# Fitting an antibody to a polyketide cyclase/dehydrase

The starting design is an antibody Fv modelled against a polyketide cyclase/dehydrase from Sebaldella, with its binding loops spread over acidic loops and a neighbouring hydrophobic patch.

Target: MWTYIHEKECNIDIDRLWDLYSNVENWKLWDEEVGSISIDGKFTAGTKGVMTMTGQEPMNFTLTTVEEKKCFIDETVIEPLNVSIIVGHFIEKKTNDRFFLRHSVIIKGENADMVAEQIGESFTVDIPDSMEKLIKLSSKG

Starting design: VH: EVQLVESGGGLVQPGGSLRLSCAASGFLLIVLNMHWVRQAPGKGLEWVGALDYNGNRRYNSNLKSRFTISRDTSKNTVYLQMNSLRAEDTAVYYCARSLGIRGFPYFDYWGQGTLVTVSS VL: DIQMTQSPSSLSASVGDRVTITCRASESLRSALSWYQQKPGKAPKLLIYNANKLYSGVPSRFSGSGSGTDFTLTISSLQPEDFATYYCKQDYSVPRTFGQGTKVEIK

Predicted structure:
């Protein structure tokens, strides 16, 4: 099992931040590599979606956890390798308008170490920049 | 260590067929995308096609779909089947890899190329 | 198909010169642009990815800039080993397309 975590303390409007997460058409505003994305239903646990990264083929994913204004987690399965890529998004309130924002990537399954060796760094290298964009877009104005 | 080694090039008559191989090591084919790129003598680079990590194939429509890309995951090898060859197909053929799943598909590793000459 | 136009097609420069090569796309790529160096008889090598990120092992005299439709490769101080042809490639959509190349010759 391979893990990556990036955390940042921030001042944000929680309603704006949650809208950037829960309205998936907004993902490309903070994640530059997202080309298109759609979900089959509401932004709730169990909902399936299709995400196409710029220049790549479409991928299926599932929202496995959604807790409004607290977190959501999505999962993509690479079936031939029996590997799951699990991306977590967590919001922890500290005090007043201060929050702790965390994005995580977990690669697990039979071939997890080999997959992580090949794509782990490239999959995660832009996460800090994406989080800075997310924070800027959700800043109180 | 990531390596890509092309083989199977040579002299072939117009109308003939040839299959090129790209043997990969140091990575799994089904996590990354594999590409064929060709370069005619004295000319620039031309993308021929790709086999992506999920098995989908894409081809440059300008080359007419006389070419087929396939793989054998047990041999960690990608193939380019070229049929009805023409003189303008004379080129060095490279295989290259790009990120699959996520990341812009820049070509981080290339093989050394194999020469195909189509001449009567 | 996205057309990639490089400029100039060739140039001559002296060791130590600052060299600039431009690449223009027929539609916006955002940052999906990469640069390659090819020496005679050799395969291309990646220099710059995501428009401005230096690939591992590439000398820091190489840099990339631009986004959208206009991109630039810069060699801050040309070295004798930089004699080569340079290509841009759009990484945005299929079919992948290259610029026509820029040949850099050392005076």
């Amino acid at each position: 099992m391979w893990t990556y975590i990036h955390e940042k303390e921030c001042n944000i409007d929680i309603d704006r931040l949650w809208d950037l997460y829960s309205n998936v058409e907004n993902w490309k505003l903070w994640d530059e590599e997202v080309g298109s994305i759609s979900i089959d239903g509401k932004f709730t646990a169990g909902t399936k979606g299709v995400m196409t990264m710029t220049g790549q083929e479409p991928m299926n994913f599932t929202l496995t956890t959604v807790e409004e204004k607290k977190c959501f987690i999505d999962e993509t399965v690479i079936e031939p390798l029996n590997v799951s890529i699990i991306v977590g998004h967590f919001i922890e309130k500290k005090t007043n308008d201060r929050f702790f924002l965390r994005h995580s990537v977990i690669i697990k399954g039979e071939n997890a170490d080999m997959v992580a060796e090949q794509i782990g760094e490239s999959f995660t290298v832009d996460i800090p920049d994406s989080m800075e964009k997310l924070i800027k877009l959700s800043s109180k104005g | 260590e990531v390596q890509l080694v092309e083989s199977g090039g040579g002299l072939v008559q117009p109308g003939g067929s040839l299959r090129l191989s790209c043997a990969a090591s140091g990575f799994l084919l089904i996590v990354l995308n594999m590409h064929w790129v060709r370069q005619a003598p004295g000319k620039g680079l031309e993308w021929v096609g790709a086999l992506d990590y999920n098995g989908n194939r894409r081809y440059n429509s300008n080359l007419k779909s006389r070419f087929t890309i396939s793989r054998d995951t047990s041999k960690n090898t990608v193939y380019l089947q070229m049929n009805s060859l023409r003189a303008e197909d004379t080129a060095v053929y490279y295989c290259a890899r790009s990120l699959g799943i996520r990341g812009f598909p820049y070509f981080d590793y290339w093989g050394q190329g194999t020469l195909v000459t189509v001449s009567s | 198909d996205i057309q990639m136009t490089q400029s100039p097609s060739s140039l001559s420069a002296s060791v130590g010169d600052r060299v600039t090569i431009t690449c223009r796309a027929s539609e916006s790529l955002r940052s999906a642009l990469s640069w390659y160096q090819q020496k005679p008889g050799k395969a291309p090598k990646l220099l710059i990815y995501n428009a401005n990120k230096l690939y591992s092992g590439v000398p820091s005299r190489f840099s990339g800039s631009g986004s959208g439709t206009d991109f630039t490769l810069t060699i801050s101080s040309l070295q004798p080993e930089d004699f080569a042809t340079y290509y841009c490639k759009q990484d945005y959509s299929v079919p992948r397309t290259f610029g026509q190349g820029t040949k850099v010759e050392i005076k």

Numbering runs sequentially along each chain. At the centre, heavy-chain I101 rests against target M59, I78 and F123, while heavy-chain R102 forms salt bridges with target D31 and E33. CDR-H1 covers the target's helices, CDR-H2 meets target E57, and the light chain reaches target E32, T54, G55 and D126.

All structures here are computed, and every verdict on binding comes from a prediction about the interface rather than a measurement. Each mutant is built on and compared with the template, the best design so far.

## 1. Heavy-chain Y53F and G103S

Problem: What happens with heavy-chain Y53F in CDR-H2 and G103S in CDR-H3?

Solution: The predicted effect is negative. Serine keeps the backbone hydrogen bond to target Q56, but position 53 loses its faint contacts, heavy-chain V31 leaves target V115, and heavy-chain R102 loses its bridge to target E33. Either replacement could be responsible.

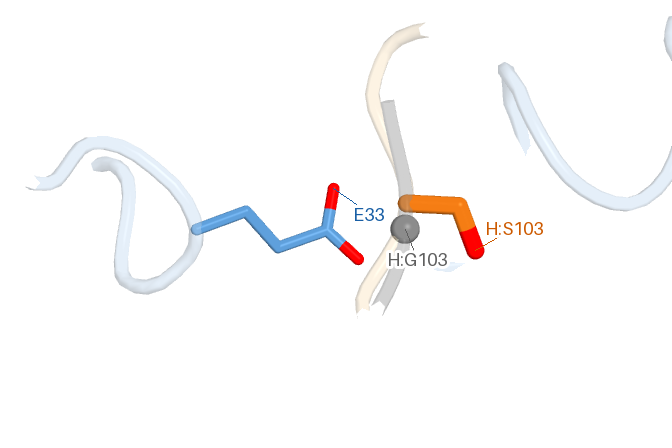
Heavy-chain G103S near target E33, with the old side chain gray, the new one orange and target residues blue. The close-ups each come from a single predicted structure, whose polar contacts are dashed; the text goes by what most predictions agree on, which may be fewer bonds.

## 2. Heavy-chain F27S and G103K

Problem: How does heavy-chain F27S in CDR-H1 fare alongside heavy-chain G103K?

Solution: The pair is predicted to be harmless, and the template stays. Lysine adds salt bridges to target E33 and D126, while heavy-chain R102 loses its own to E33 and serine gives up the ring's contact with target Q118. Gains and losses may cancel.

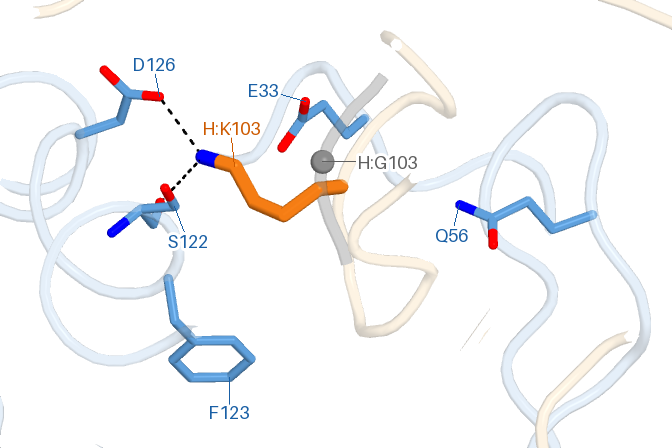
Heavy-chain G103K with target E33, Q56, S122 and D126.

## 3. Heavy-chain R102V

Problem: What does heavy-chain R102V do in CDR-H3?

Solution: The modelled interface deteriorates sharply, and the antibody can no longer be placed reliably. Arginine pairs with target D31 and E33 while lying against M53 and F123. Valine probably lacks the reach and charge to substitute.

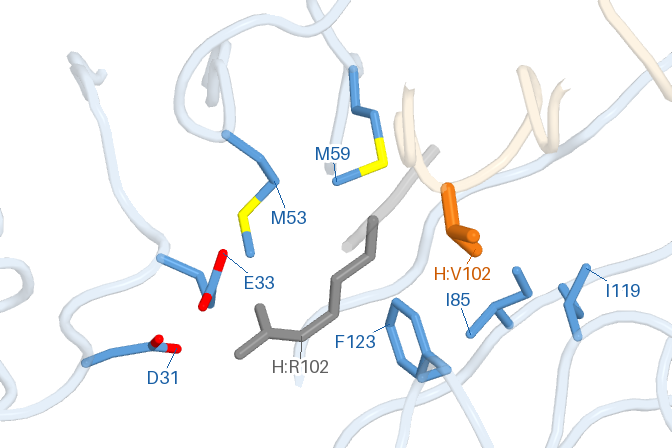
Heavy-chain R102V with target D31, E33, M53 and F123.

## 4. Heavy-chain R102P

Problem: How does the same site respond to heavy-chain R102P?

Solution: Proline is strongly disfavored by the calculation, which again finds no dependable binding arrangement. It removes the charge facing the target's acids and may also distort the loop.

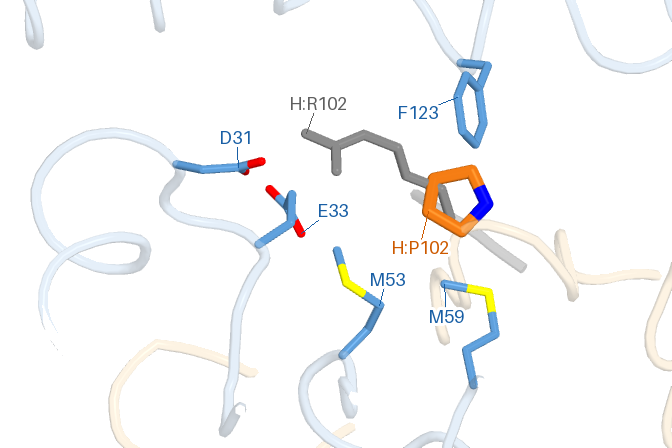
Heavy-chain R102P with target D31, E33, M53 and F123.

## 5. Heavy-chain L28F and light-chain S31N

Problem: What follows from heavy-chain L28F in CDR-H1 and light-chain S31N in CDR-L1?

Solution: The predicted effect is neutral, so neither is kept. Phenylalanine stays against target M114, trading contact with L81 for a backbone hydrogen bond to Q118. Asparagine loses serine's hydrogen bond to target E32.

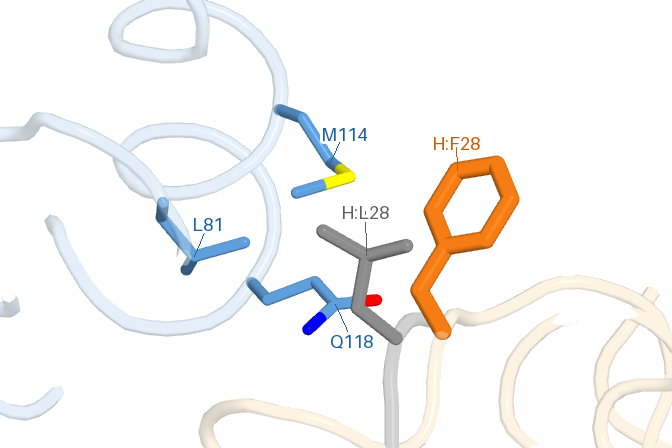
Heavy-chain L28F with target L81, M114 and Q118.

## 6. Light-chain Y92R

Problem: What does light-chain Y92R change in CDR-L3?

Solution: The modelled interface holds level, and the template stays. Like tyrosine, arginine leans on target T54 and bonds backbone to backbone with G55. That bond needs no particular side chain, which may explain the tolerance.

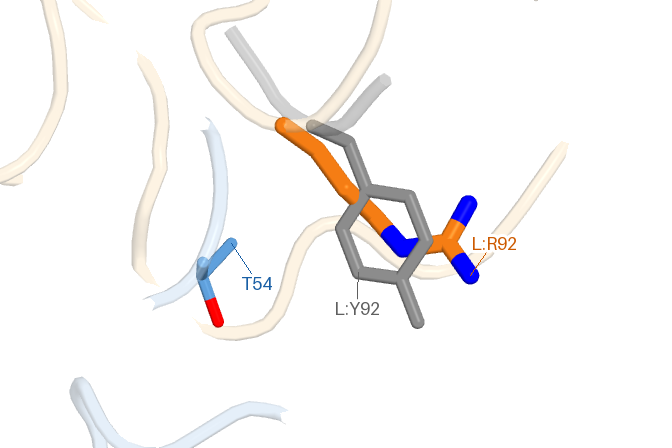
Light-chain Y92R beside target T54.

## 7. Heavy-chain R102N and light-chain Y92V

Problem: How do heavy-chain R102N and light-chain Y92V perform together?

Solution: This mutant is expected to hurt binding. Valine preserves the contacts with target T54 and G55. Asparagine still touches target M53 and F123 but forms no salt bridges, making lost charge the likelier cause.

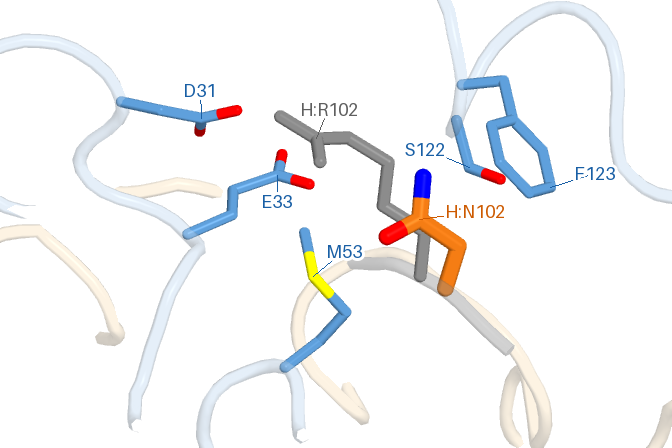
Heavy-chain R102N with target D31, E33, M53 and F123.

## 8. Light-chain R30D and S31D

Problem: What happens when CDR-L1 takes light-chain R30D and S31D?

Solution: The pair is predicted to be very harmful, leaving the antibody's placement uncertain. Both original residues hydrogen-bond to target E32, and arginine also to T54. Two aspartates plausibly repel this acidic loop.

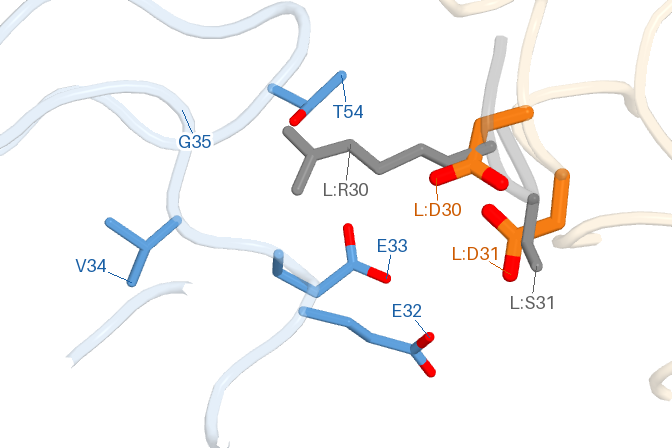
Light-chain R30D and S31D with target E32, E33 and T54.

## 9. Heavy-chain L32F and Y53F

Problem: What comes of pairing heavy-chain L32F in CDR-H1 with heavy-chain Y53F?

Solution: The modelled interface improves, and this mutant becomes the template. Where leucine only grazes the target helix, heavy-chain F32 settles against its Q118. Heavy-chain F53 merely brushes target M59 and I78. Fuller packing at position 32 is a reasonable explanation, though neither replacement is tested alone.

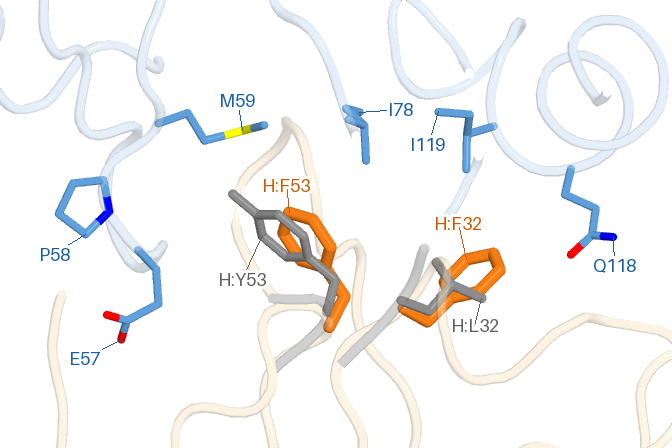
Heavy-chain Y53F and L32F with target M59, I78, Q118 and I119.

## 10. Heavy-chain R102S and light-chain R30K

Problem: How does this template respond to heavy-chain R102S and light-chain R30K?

Solution: The predicted effect is strongly negative. Serine keeps contact with target F123 but loses M53 and the salt bridges, which here reach D31, E33 and D126. Lysine loses arginine's hydrogen bonds to target T54 and the backbone of E32 and V34. Both losses may contribute.

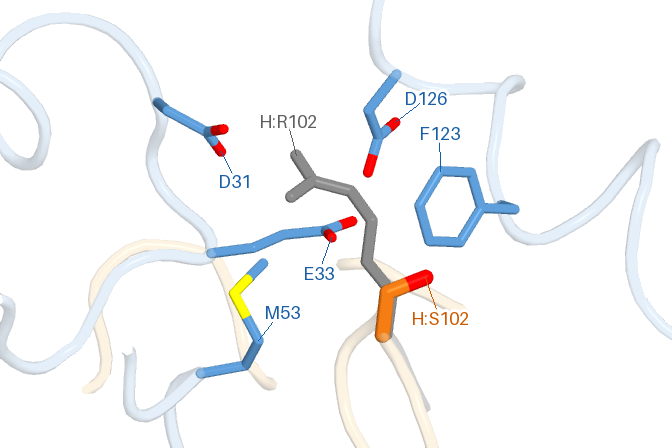
Heavy-chain R102S with target D31, E33, F123 and D126.

## 11. Heavy-chain G100R

Problem: What does heavy-chain G100R do in CDR-H3?

Solution: The calculation disfavors it. Arginine only skims target Q56 and E57, much as glycine skims Q56, and some contacts even appear elsewhere. The contacts do not explain this result.

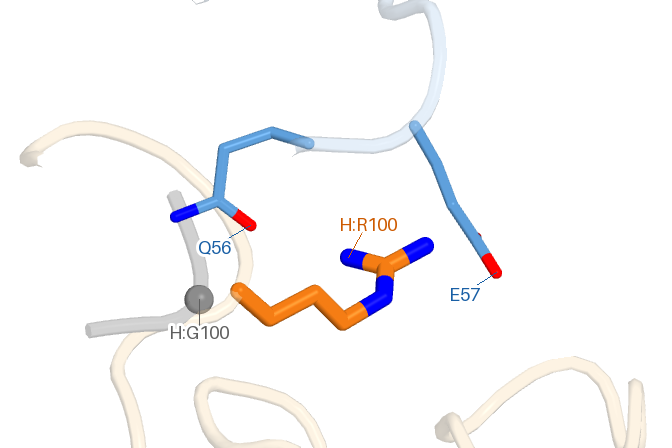
Heavy-chain G100R with target Q56 and E57.

## 12. Heavy-chain F53L and G100A

Problem: How do heavy-chain F53L and G100A fare together?

Solution: They are predicted to be helpful, and both enter the template. Leucine makes a hydrophobic contact with target L81, whereas phenylalanine hardly engages the surface. Alanine, like glycine, scarcely meets target Q56, but nearby heavy-chain R102 gains a hydrogen bond to the backbone of target F123. Better packing, a steadier loop or both could be at work.

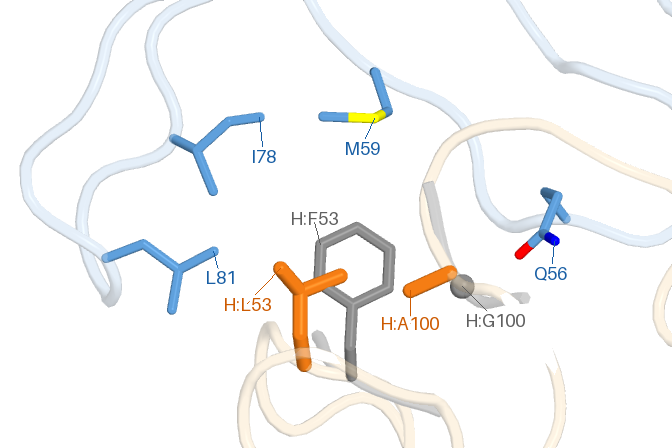
Heavy-chain F53L and G100A with target Q56, M59, I78 and L81.

## 13. Heavy-chain L28T

Problem: What is the effect of heavy-chain L28T in CDR-H1?

Solution: Threonine is favored by the calculation and joins the template. It keeps leucine's contact with target M114 and backbone hydrogen bond to Q118, and adds another hydrogen bond to Q118. Its hydroxyl probably suits this spot, where a polar amide borders a hydrophobic side chain.

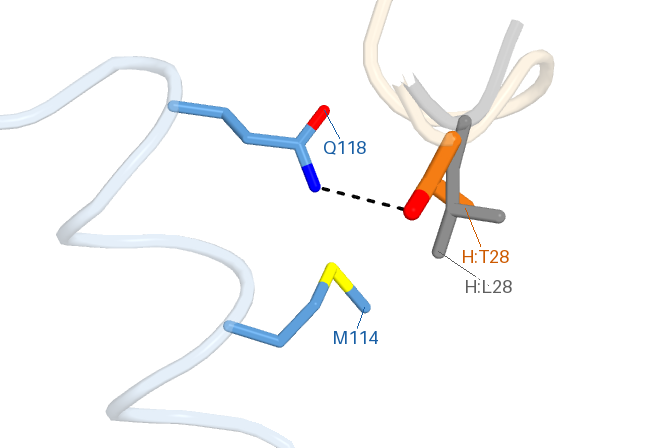
Heavy-chain L28T with target M114 and Q118.

## 14. Heavy-chain G103K

Problem: What does heavy-chain G103K do on its own?

Solution: The modelled interface deteriorates. Lysine again bridges to target E33 and D126, but glycine's backbone hydrogen bond to E33 disappears. Heavy-chain R102 also loses its bridge to D126 and its contact with E33, so the adjacent positive residues may compete for the same acids.

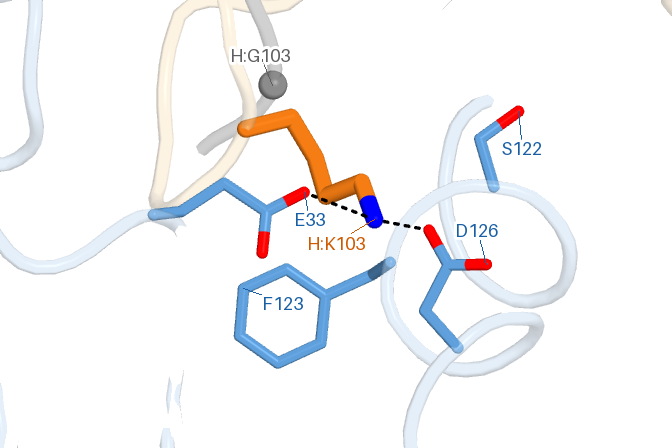
Heavy-chain G103K with target E33, S122, F123 and D126.

## 15. Heavy-chain R102K

Problem: How does heavy-chain R102K compare with the template?

Solution: It is predicted to be harmless, with no gain, so arginine stays. Lysine loses the bridge to target D31 but keeps the one to D126 and lies along E33, M53 and F123. A long, positive side chain seems to be what matters.

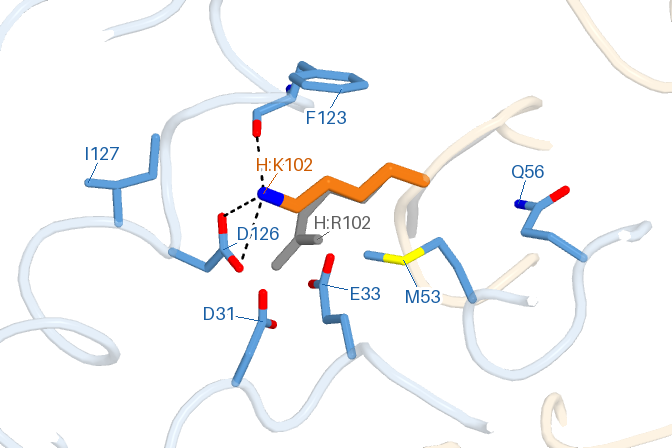
Heavy-chain R102K with target D31, E33, M53, F123 and D126.

## 16. Light-chain Y92K

Problem: What happens with light-chain Y92K?

Solution: It is expected neither to help nor to hurt, and tyrosine stays. The contact with target T54 and backbone bond to G55 persist, again suggesting that side-chain identity matters little here.

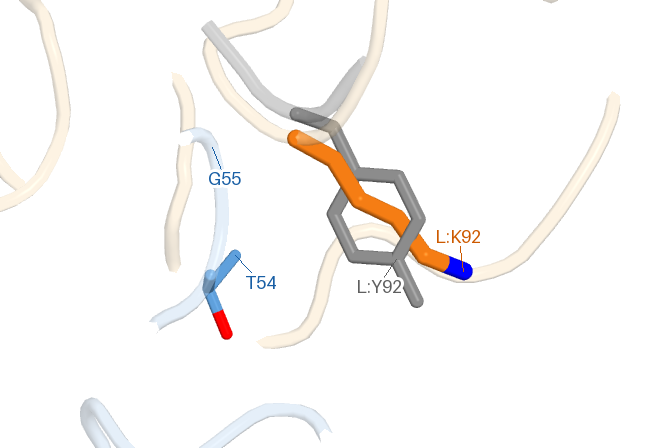
Light-chain Y92K with target T54 and G55.

## What this target wants

The best design is mutant 13, predicted to be far better than the start. It carries heavy-chain L28T, L32F, Y53L and G100A, with the light chain unchanged, and its interface is modelled with confidence.

Final design: VH: EVQLVESGGGLVQPGGSLRLSCAASGFTLIVFNMHWVRQAPGKGLEWVGALDLNGNRRYNSNLKSRFTISRDTSKNTVYLQMNSLRAEDTAVYYCARSLAIRGFPYFDYWGQGTLVTVSS VL: DIQMTQSPSSLSASVGDRVTITCRASESLRSALSWYQQKPGKAPKLLIYNANKLYSGVPSRFSGSGSGTDFTLTISSLQPEDFATYYCKQDYSVPRTFGQGTKVEIK

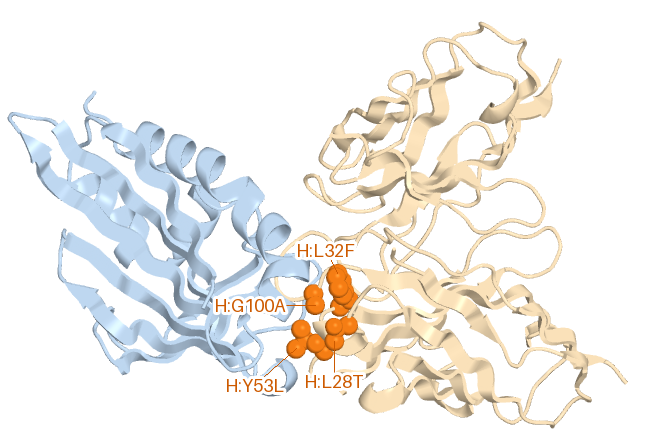
The final complex, with the target pale blue, the binder pale orange and side chains that differ from the start as orange spheres.

The predictions favor a long, positive side chain at heavy-chain 102, lying across target F123 and reaching the surrounding acids. Beside it, heavy-chain I101, never varied, covers the hydrophobic patch. Small residues are favored nearby: glycine at heavy-chain 103, and alanine at 100 in combination with leucine at 53.

Along the target helix bearing M114 and Q118, the predictions favor hydrogen-bonding threonine at heavy-chain 28 and, less certainly, phenylalanine at 32. Light-chain R30 supplies hydrogen bonds to the target's loops, while light-chain 92 accepts tyrosine, arginine or lysine.

The calculations argue against short, uncharged residues at heavy-chain 102, arginine at heavy-chain 100, and paired acids at light-chain 30 and 31. Extra positive charge brings no automatic predicted gain against this acidic surface, especially where it displaces existing contacts.